# Supplementary Note: Sequence Changes at the Interface of an 80-Residue Minibinder and a STAS Domain Protein

Target, a sulfate transporter/antisigma-factor antagonist STAS domain protein from Pirellulaceae (possibly one domain of it): MSNLGSSPVNHSNQNHRDPSIEKGPCSNNGSEQTVTCSTQQLNSLKNARKLSQELVRWMRRQTESQEQSSQSVQTLKLDLGGVDRLSSVGVNELIEINRKARKMGVKLILTEVGEAVQEVFAVTRLERMFHVVNTSPS
Starting minibinder: MKFEVTFEEDDFYSSIKLKFKGYVAVQYTFKDDDGEPIKVPPLIYKEGKGYKSLLGEPADTKEEFIERAEARIKYFIEND

Modelled complex:
């Protein structure tokens, strides 16, 4: 195998060598992640499925990291502040995300749930399925 | 009419789902934090479309759910 004239293993990547920034300002919630959702993401079947698959991938990576880092519980927060309506597609996908989270030992929390979405949860009797934490501004 | 019926179950969650001509009817049951079984009112929707309808109170048996879901999907097909 002939060499091509340059060192193939040069890893002088600055992102790779900047651990202090990652440890200093962002180390406070290693067991918790927040994902912001939009009405379009949840109420389109295609977009909701993509979101669900992305969240499952994140949860799987978190579970694997937890085993290596001794973290006991991972929390996934879905910020629904940008969600002003929720169709049956969106309800179904939230249920499926919650199911997957529970199966993987991830605690799912829904935050910033507006009135329209809360009403959907009430009429579908989903308020006991989801862990909803809203920070009322006043 | 031939409906596709799917059952899924794990430690915390179960579902029965009927599909036909793009319509889906589903009923979930889950355990809350206290271990109490909670049945969710059945949902119906058409794939690629928004919410169509609820099917009323949760069914007590799989057979009841299937019967109600078939009737409702037939209604939407005939009137959609």
């Amino acid at each position: 195998m002939s060499n091509l004239g340059s060192s193939p293993v040069n890893h002088s990547n600055q992102n790779h060598r900047d651990p202090s920034i990652e440890k200093g300002p962002c180390s406070n919630n290693g067991s918790e992640q927040t994902v912001t959702c939009s009405t379009q993401q949840l109420n389109s079947l295609k977009n909701a499925r993509k979101l669900s698959q992305e969240l499952v991938r994140w949860m799987r990576r978190q579970t694997e990291s937890q085993e290596q880092s001794s973290q006991s519980v991972q929390t996934l927060k879905l910020d629904l502040g940008g969600v002003d309506r929720l169709s049956s597609v969106g309800v179904n996908e939230l249920i499926e995300i919650n199911r997957k989270a529970r199966k993987m030992g991830v605690k799912l929390i829904l935050t910033e749930v507006g009135e329209a979405v809360q009403e959907v949860f009430a009429v579908t009797r989903l308020e006991r399925m989801f862990h909803v934490v809203n920070t009322s501004p006043s | 009419m031939k409906f596709e019926v799917t059952f899924e179950e794990d430690d915390f969650y179960s579902s029965i789902k009927l599909k036909f001509k793009g319509y889906v009817a589903v009923q979930y049951t889950f355990k809350d934090d206290d271990g109490e079984p909670i049945k969710v009112p059945p949902l119906i929707y058409k794939e690629g479309k928004g919410y169509k309808s609820l099917l009323g109170e949760p069914a007590d048996t799989k057979e009841e759910f299937i019967e109600r879901a078939e009737a409702r999907i037939k209604y939407f097909i005939e009137n959609d």

## The site and the starting interface

The target site was formed mainly by helices. One helical stretch, S88 to K103, offered V91, N92, I95, E96, R99 and R102; L45 lay in another helix, and V120, V123 and T124 in a third. Loop residues S87, R125, L126, R128 and M129 completed the surface. It was therefore a mixed surface: greasy patches bordered by several arginines, with one acidic residue, E96, among them.

In the starting minibinder, E8 and D10 paired with target R99, and D32 paired with R128. Y28 hydrogen-bonded to N92 and E96, F30 covered R128 and M129, and Y45 lay against S88 and N92. Loop residues V40 and P41 met the L126 and T124/R125 region.

Every structure and every outcome described here was computed; no binding was measured. Each variant was compared with the template, meaning the best-ranked design up to that point.

## The loops near L45 and S88

The first variant was E47P/Y51E. In the template, loop residue E47 lay against target L45, and Y51 made a hydrogen bond to S88 through its backbone. Predicted binding was essentially unchanged, and the template was kept. P47 still contacted L45, while E51 had no steady partner; L43 gained contact with N92. The lost backbone bond may have mattered little, or been offset by the other changes.

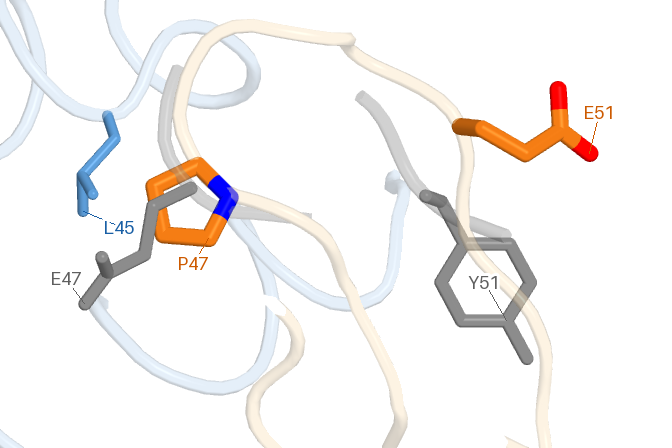
E47P/Y51E near target L45, with the old side chains gray, the new ones orange and the target residue blue. Only one of the repeated predictions is pictured each time, with dashes for its possible hydrogen bonds; only those that persist from model to model count as bonds in the text.

The next variant changed the neighboring loop residue, K52T. K52 had only grazed target S88. The mutation was predicted to strengthen binding, and K52T was carried into the template. T52 settled against S87 and S88, although the backbone bond from Y51 to S88 was lost. A plausible reason is that a short, uncharged side chain suited these small serines better than a long, charged lysine.

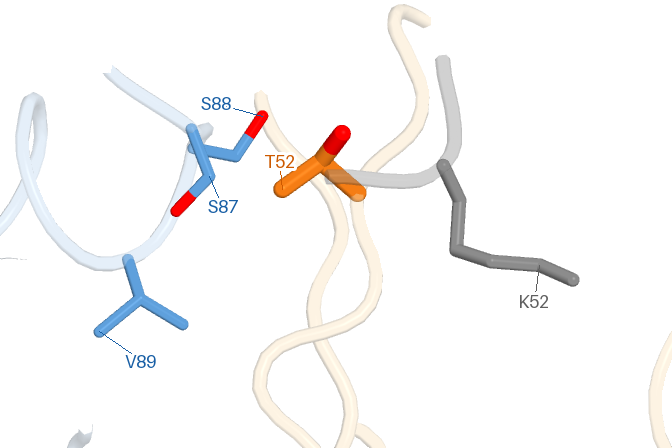
K52T beside target residues S87, S88 and V89.

## The edge facing R99 and R102

F12Y/Y13M altered two adjacent residues. F12, in a loop, lay against target R102; Y13, at the start of strand 2, touched I95, R99 and M129 and hydrogen-bonded to N98. In silico, the double mutant outperformed the template by a large margin and replaced it. Y12 kept the R102 contact, and M13 kept all of Y13's packing but not the bond to N98. I38 gained contact with R125, while D33 lost its salt bridge with R102. These contacts do not explain so large a gain, and the two mutations were not separated.

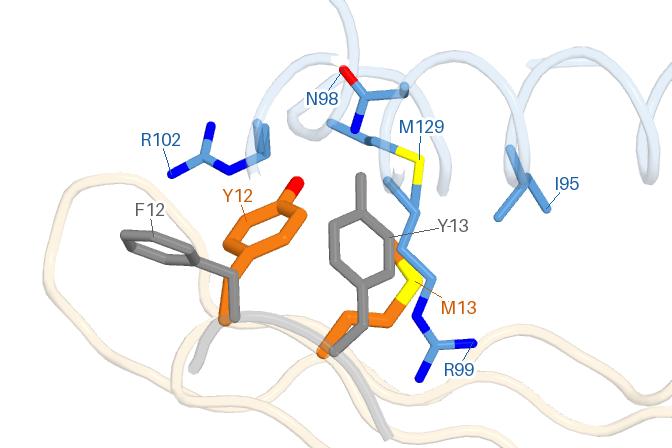
F12Y/Y13M with target residues I95, N98, R99, R102 and M129.

D10R/Y51N followed. D10, an acidic loop residue, sat near target R99 and K103 with only light contact in this model, and Y51 had no steady partner. The variant was predicted to weaken binding severely, so the template stayed. No dependable pose emerged, leaving no new contacts to interpret. Placing a positive charge near R99 and K103 probably caused repulsion, though Y51N may have contributed.

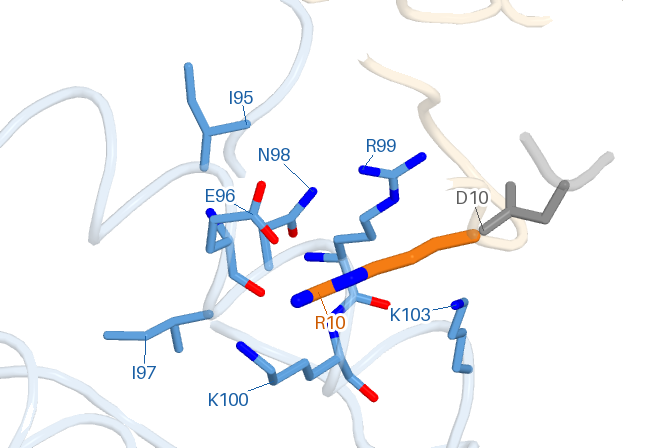
D10R, laid onto the earlier design's pose, with target residues I95, E96, I97, N98, R99, K100 and K103.

E8H/P41E touched two separate regions. E8, on strand 1, formed a salt bridge with target R99, and P41 lay against T124 and R125. Predicted binding was reduced, and neither mutation was kept. H8 only brushed R99. E41 gained a backbone-to-backbone hydrogen bond with T124 and still touched that residue, but lost R125. Loss of the acidic partner for R99 is a likely factor, but the pair cannot assign blame.

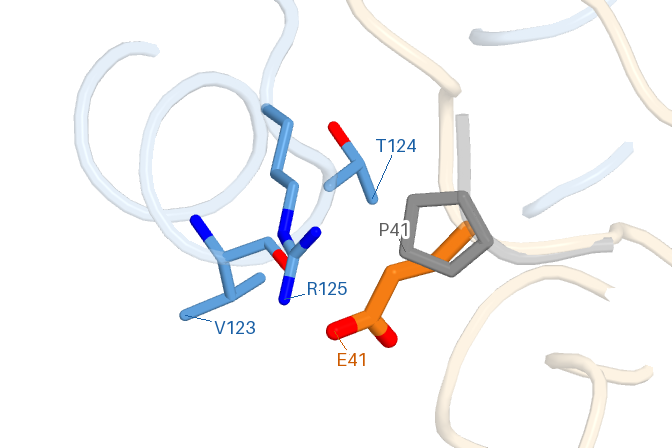
P41E with target residues V123, T124 and R125.

## Strand 3 and its surroundings

D32W was a single mutation at the end of strand 3, where D32 packed against target R128 and formed a salt bridge with it. The variant underperformed the template in silico by a wide margin and was set aside. W32 made only light contact with R102 and R128. M13 lost M129, F30 lost R128, and D34 lost its own salt bridge with R128; a new one between E57 and R125 did not compensate. Tryptophan is bulky and carries no negative charge to pair with R128, which probably accounts for much of the loss.

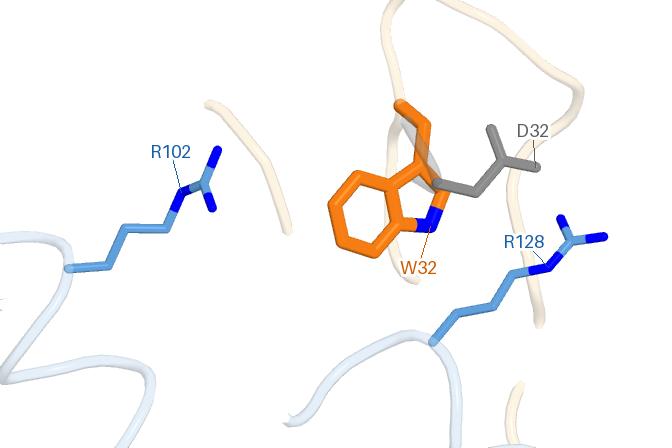
D32W with target residues R102 and R128.

Y28W/E47Q was tried next. Y28, in the middle of the interface, hydrogen-bonded to target N92 and E96 and packed against N92, I95 and E96; E47 lay against L45. Predicted binding fell sharply, and the template was unchanged. W28 kept the bond to N92, lost the one to E96, and reached R99. Q47 retained L45. Elsewhere, K17 paired with E96, but D34 lost R128, I38 lost R125 and L43 lost N92. The larger tryptophan may have disturbed a closely fitted spot, though E47Q was also present.

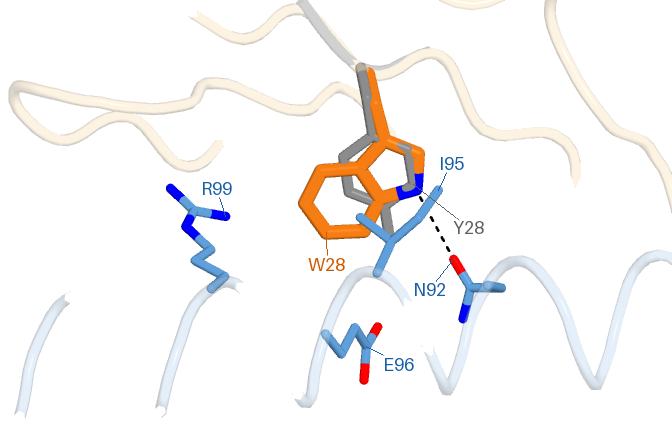
Y28W with target residues N92, I95, E96 and R99.

E8L/E47F replaced two acidic residues with greasy ones. E8 held its salt bridge with target R99, and E47 packed against L45. The result was a much poorer predicted binder, and the template remained. The model gave no trustworthy arrangement at the interface, so the new side chains cannot be assigned contacts. Leucine cannot form a charge pair with R99, a likely part of the problem; the effect of F47 remains unknown.

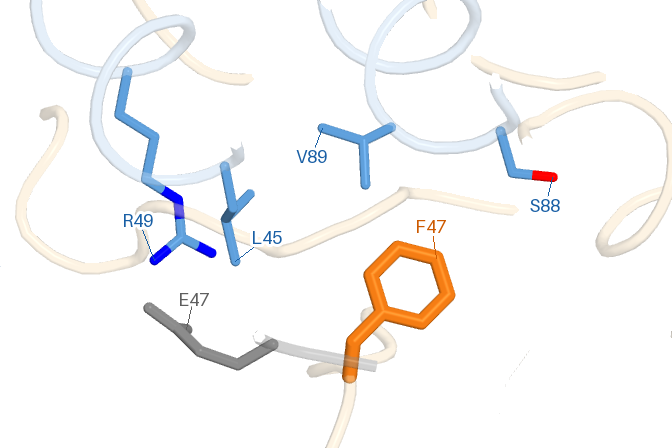
E47F, laid onto the earlier design's pose, with target residues L45, R49, S88 and V89.

S14G/I38D combined a strand 2 residue that only skimmed target R99 with a strand 4 residue, I38, that lay against R125 and R128. In silico, this variant underperformed the template, which was retained. G14 still skimmed R99. D38 formed a salt bridge with R128, and K17 paired with E96, but D32 lost its contacts with R128 and D34 its salt bridge there. The new acid seems to have displaced existing charge pairs rather than added to them.

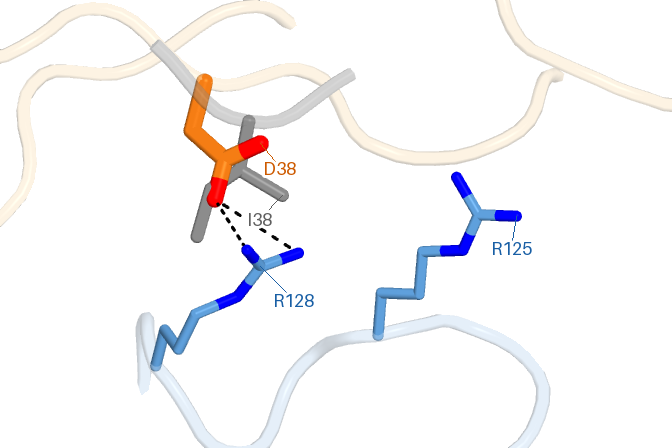
I38D with target residues R125 and R128.

## Strand 3 away from the target, and the S53 loop

V24T/S53P paired a residue with no steady target contact, V24, with a loop residue, S53, whose backbone hydrogen-bonded to target S88. Predicted binding improved, and both mutations entered the template. T24 still made no steady contact. P53 exchanged the S88 bond for packing against S87. Proline's rigidity may have helped hold the loop, but the contacts do not settle the matter, and V24T could have contributed.

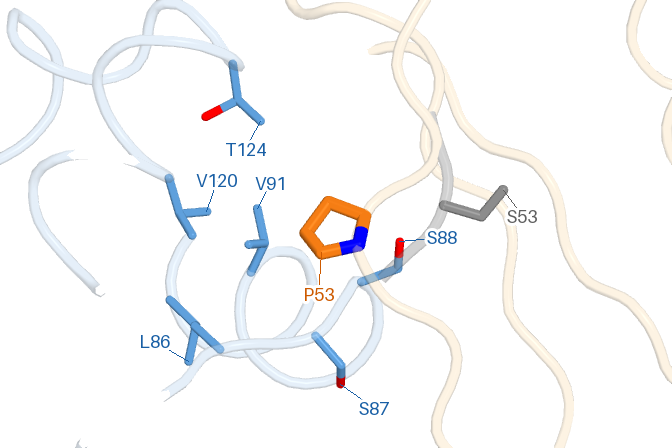
S53P with target residues L86, S87, S88, V91, V120 and T124.

## The R128 and M129 corner

F30H/I38T changed two greasy neighbors. F30, on strand 3, covered target R128 and M129, while I38 packed against R125 and R128. The variant was predicted to weaken binding and was not adopted. H30 kept M129 but lost R128, and T38 merely grazed R125. Smaller, more polar side chains probably covered this corner less well.

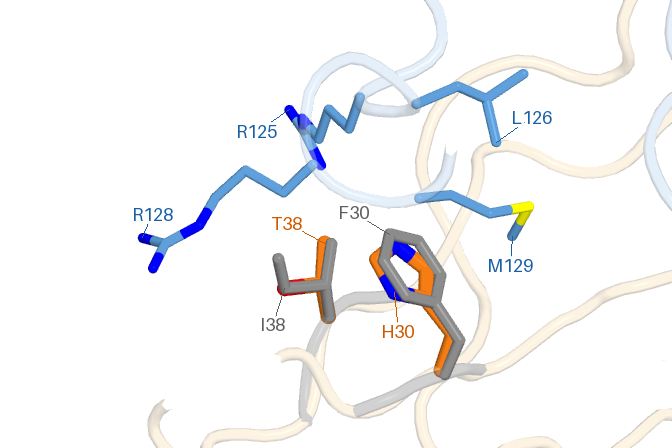
F30H/I38T with target residues R125, L126, R128 and M129.

F30M tested the same phenylalanine alone, with its contacts to target R128 and M129 intact in the template. This single mutation brought a large predicted loss, and F30 was kept. M30 still touched M129 but not R128, and E8 now sat close to the like-charged E96. Methionine is greasy but lacks an aromatic ring, which may be what R128 favored.

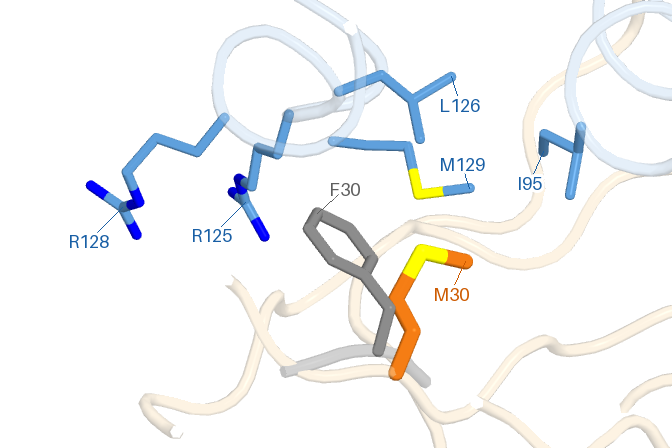
F30M with target residues I95, R125, L126, R128 and M129.

F30Q put a polar side chain at that position, again in place of a ring that met target R128 and M129. Predicted binding was again much reduced, and the template stood. Q30 retained only M129. D32 lost both its packing and its salt bridge with R128, and I38 lost R125. Glutamine offers neither a ring nor a greasy surface, a likely reason for the poor result.

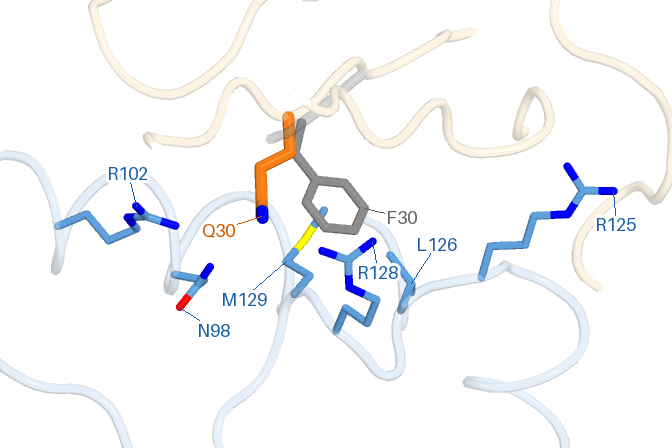
F30Q with target residues N98, R102, R125, L126, R128 and M129.

F30M/K39G returned to methionine, this time with a change at K39, a strand 4 residue that only skimmed target R125. The double mutant fell far below the template in silico and was discarded. M30 again reached M129 alone, and G39 still skimmed R125. Y12 gained a hydrogen bond to the backbone of R99, but D32 lost its packing on R128 and I38 lost R125. The missing phenylalanine contact with R128 is the likeliest common thread with F30M alone.

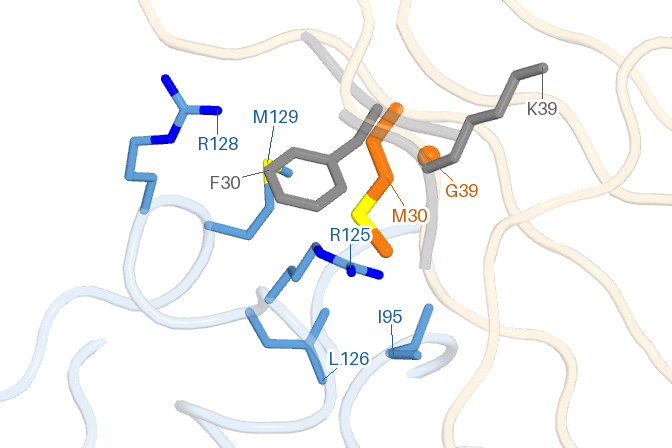
F30M/K39G with target residues I95, R125, L126, R128 and M129.

## The R99/K103 edge and the N92/E96 helix

D10E/I44L made two conservative swaps. D10 formed a salt bridge with target R99, and I44 lightly touched S88. Predicted binding was about level with the template, which was left as it was. E10 paired with both R99 and K103 and packed against K103, while L44 kept its light touch. S15 lost its hydrogen bond to R99. Keeping the negative charge probably preserved the main interaction here.

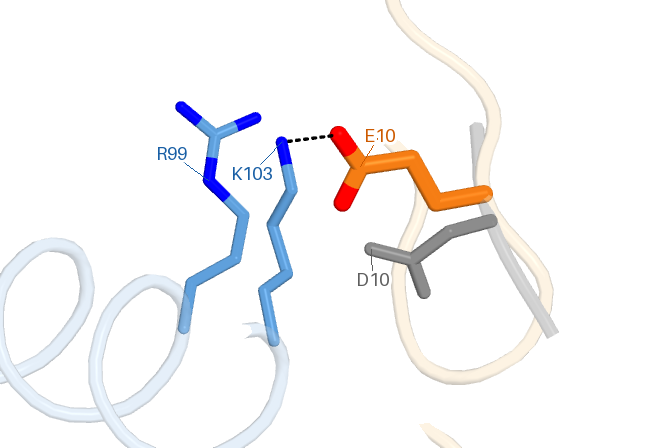
D10E with target residues R99 and K103.

Y28I/K39Q changed the central tyrosine, which bonded to target N92 and E96 and packed against N92, I95 and E96, together with K39, which grazed R125. The variant was predicted to bind far more weakly, and the template was not replaced. I28 touched only I95, and Q39 still grazed R125; L55 gained T124. Isoleucine cannot make tyrosine's side-chain hydrogen bonds, a likely cause of much of the loss.

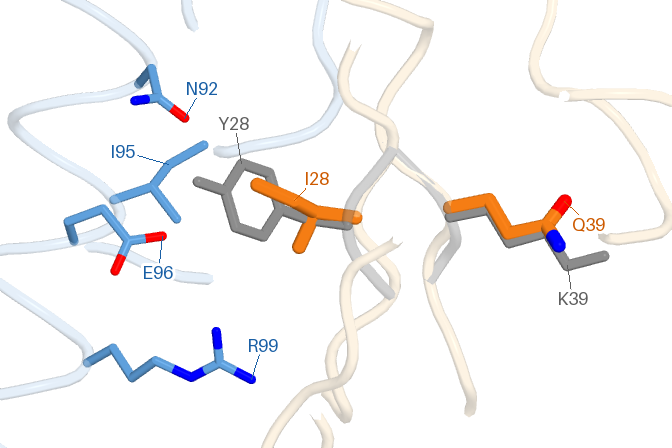
Y28I/K39Q with target residues N92, I95, E96 and R99.

## The assembled interface

The overall best design carried F12Y, Y13M, V24T, K52T and S53P, and its predicted binding was far better than that of the starting minibinder.

Best minibinder: MKFEVTFEEDDYMSSIKLKFKGYTAVQYTFKDDDGEPIKVPPLIYKEGKGYTPLLGEPADTKEEFIERAEARIKYFIEND

Its predicted interface was confident. E8 and D10 paired with target R99, D32 paired with R128, and Y28 and Y45 both hydrogen-bonded to N92.

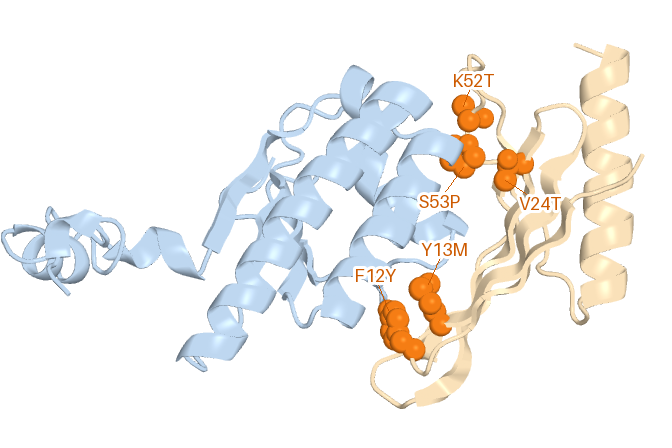
The whole final complex, with the target pale blue, the binder pale orange and the side chains that differ from the start shown as orange spheres.

## What this target wants from a binder

The predictions favored a binder that met the target's arginines with acids and a phenylalanine. D32, opposite R128, had the clearest support among the acids, since D32W was costly alone. Acids at 8 and 10, facing R99, were also favored: D10E was tolerated, while losing the charge at 8 or reversing it at 10 accompanied losses, though always with a second mutation. Adding an acid at 38 was no substitute for the greasy isoleucine there, again with a partner change.

F30 was the best-supported single position. Histidine, methionine and glutamine all kept M129, lost R128 and scored worse in prediction, and two of them did so alone. At 28, tyrosine was favored over both bulkier tryptophan and purely greasy isoleucine, probably because it combined packing with hydrogen bonds to N92 and E96; both tests included a second change.

Near S87 and S88, a small threonine at 52 was favored over lysine, and proline at 53 was acceptable or helpful. Tyrosine at 12 and methionine at 13 were favored as a pair, for reasons the contacts leave open. Position 47 remained unresolved, because each replacement came with another mutation.

The predictions advise against positive charge near R99 and K103, loss of the acid facing R128, and replacement of the phenylalanine that covers R128 and M129.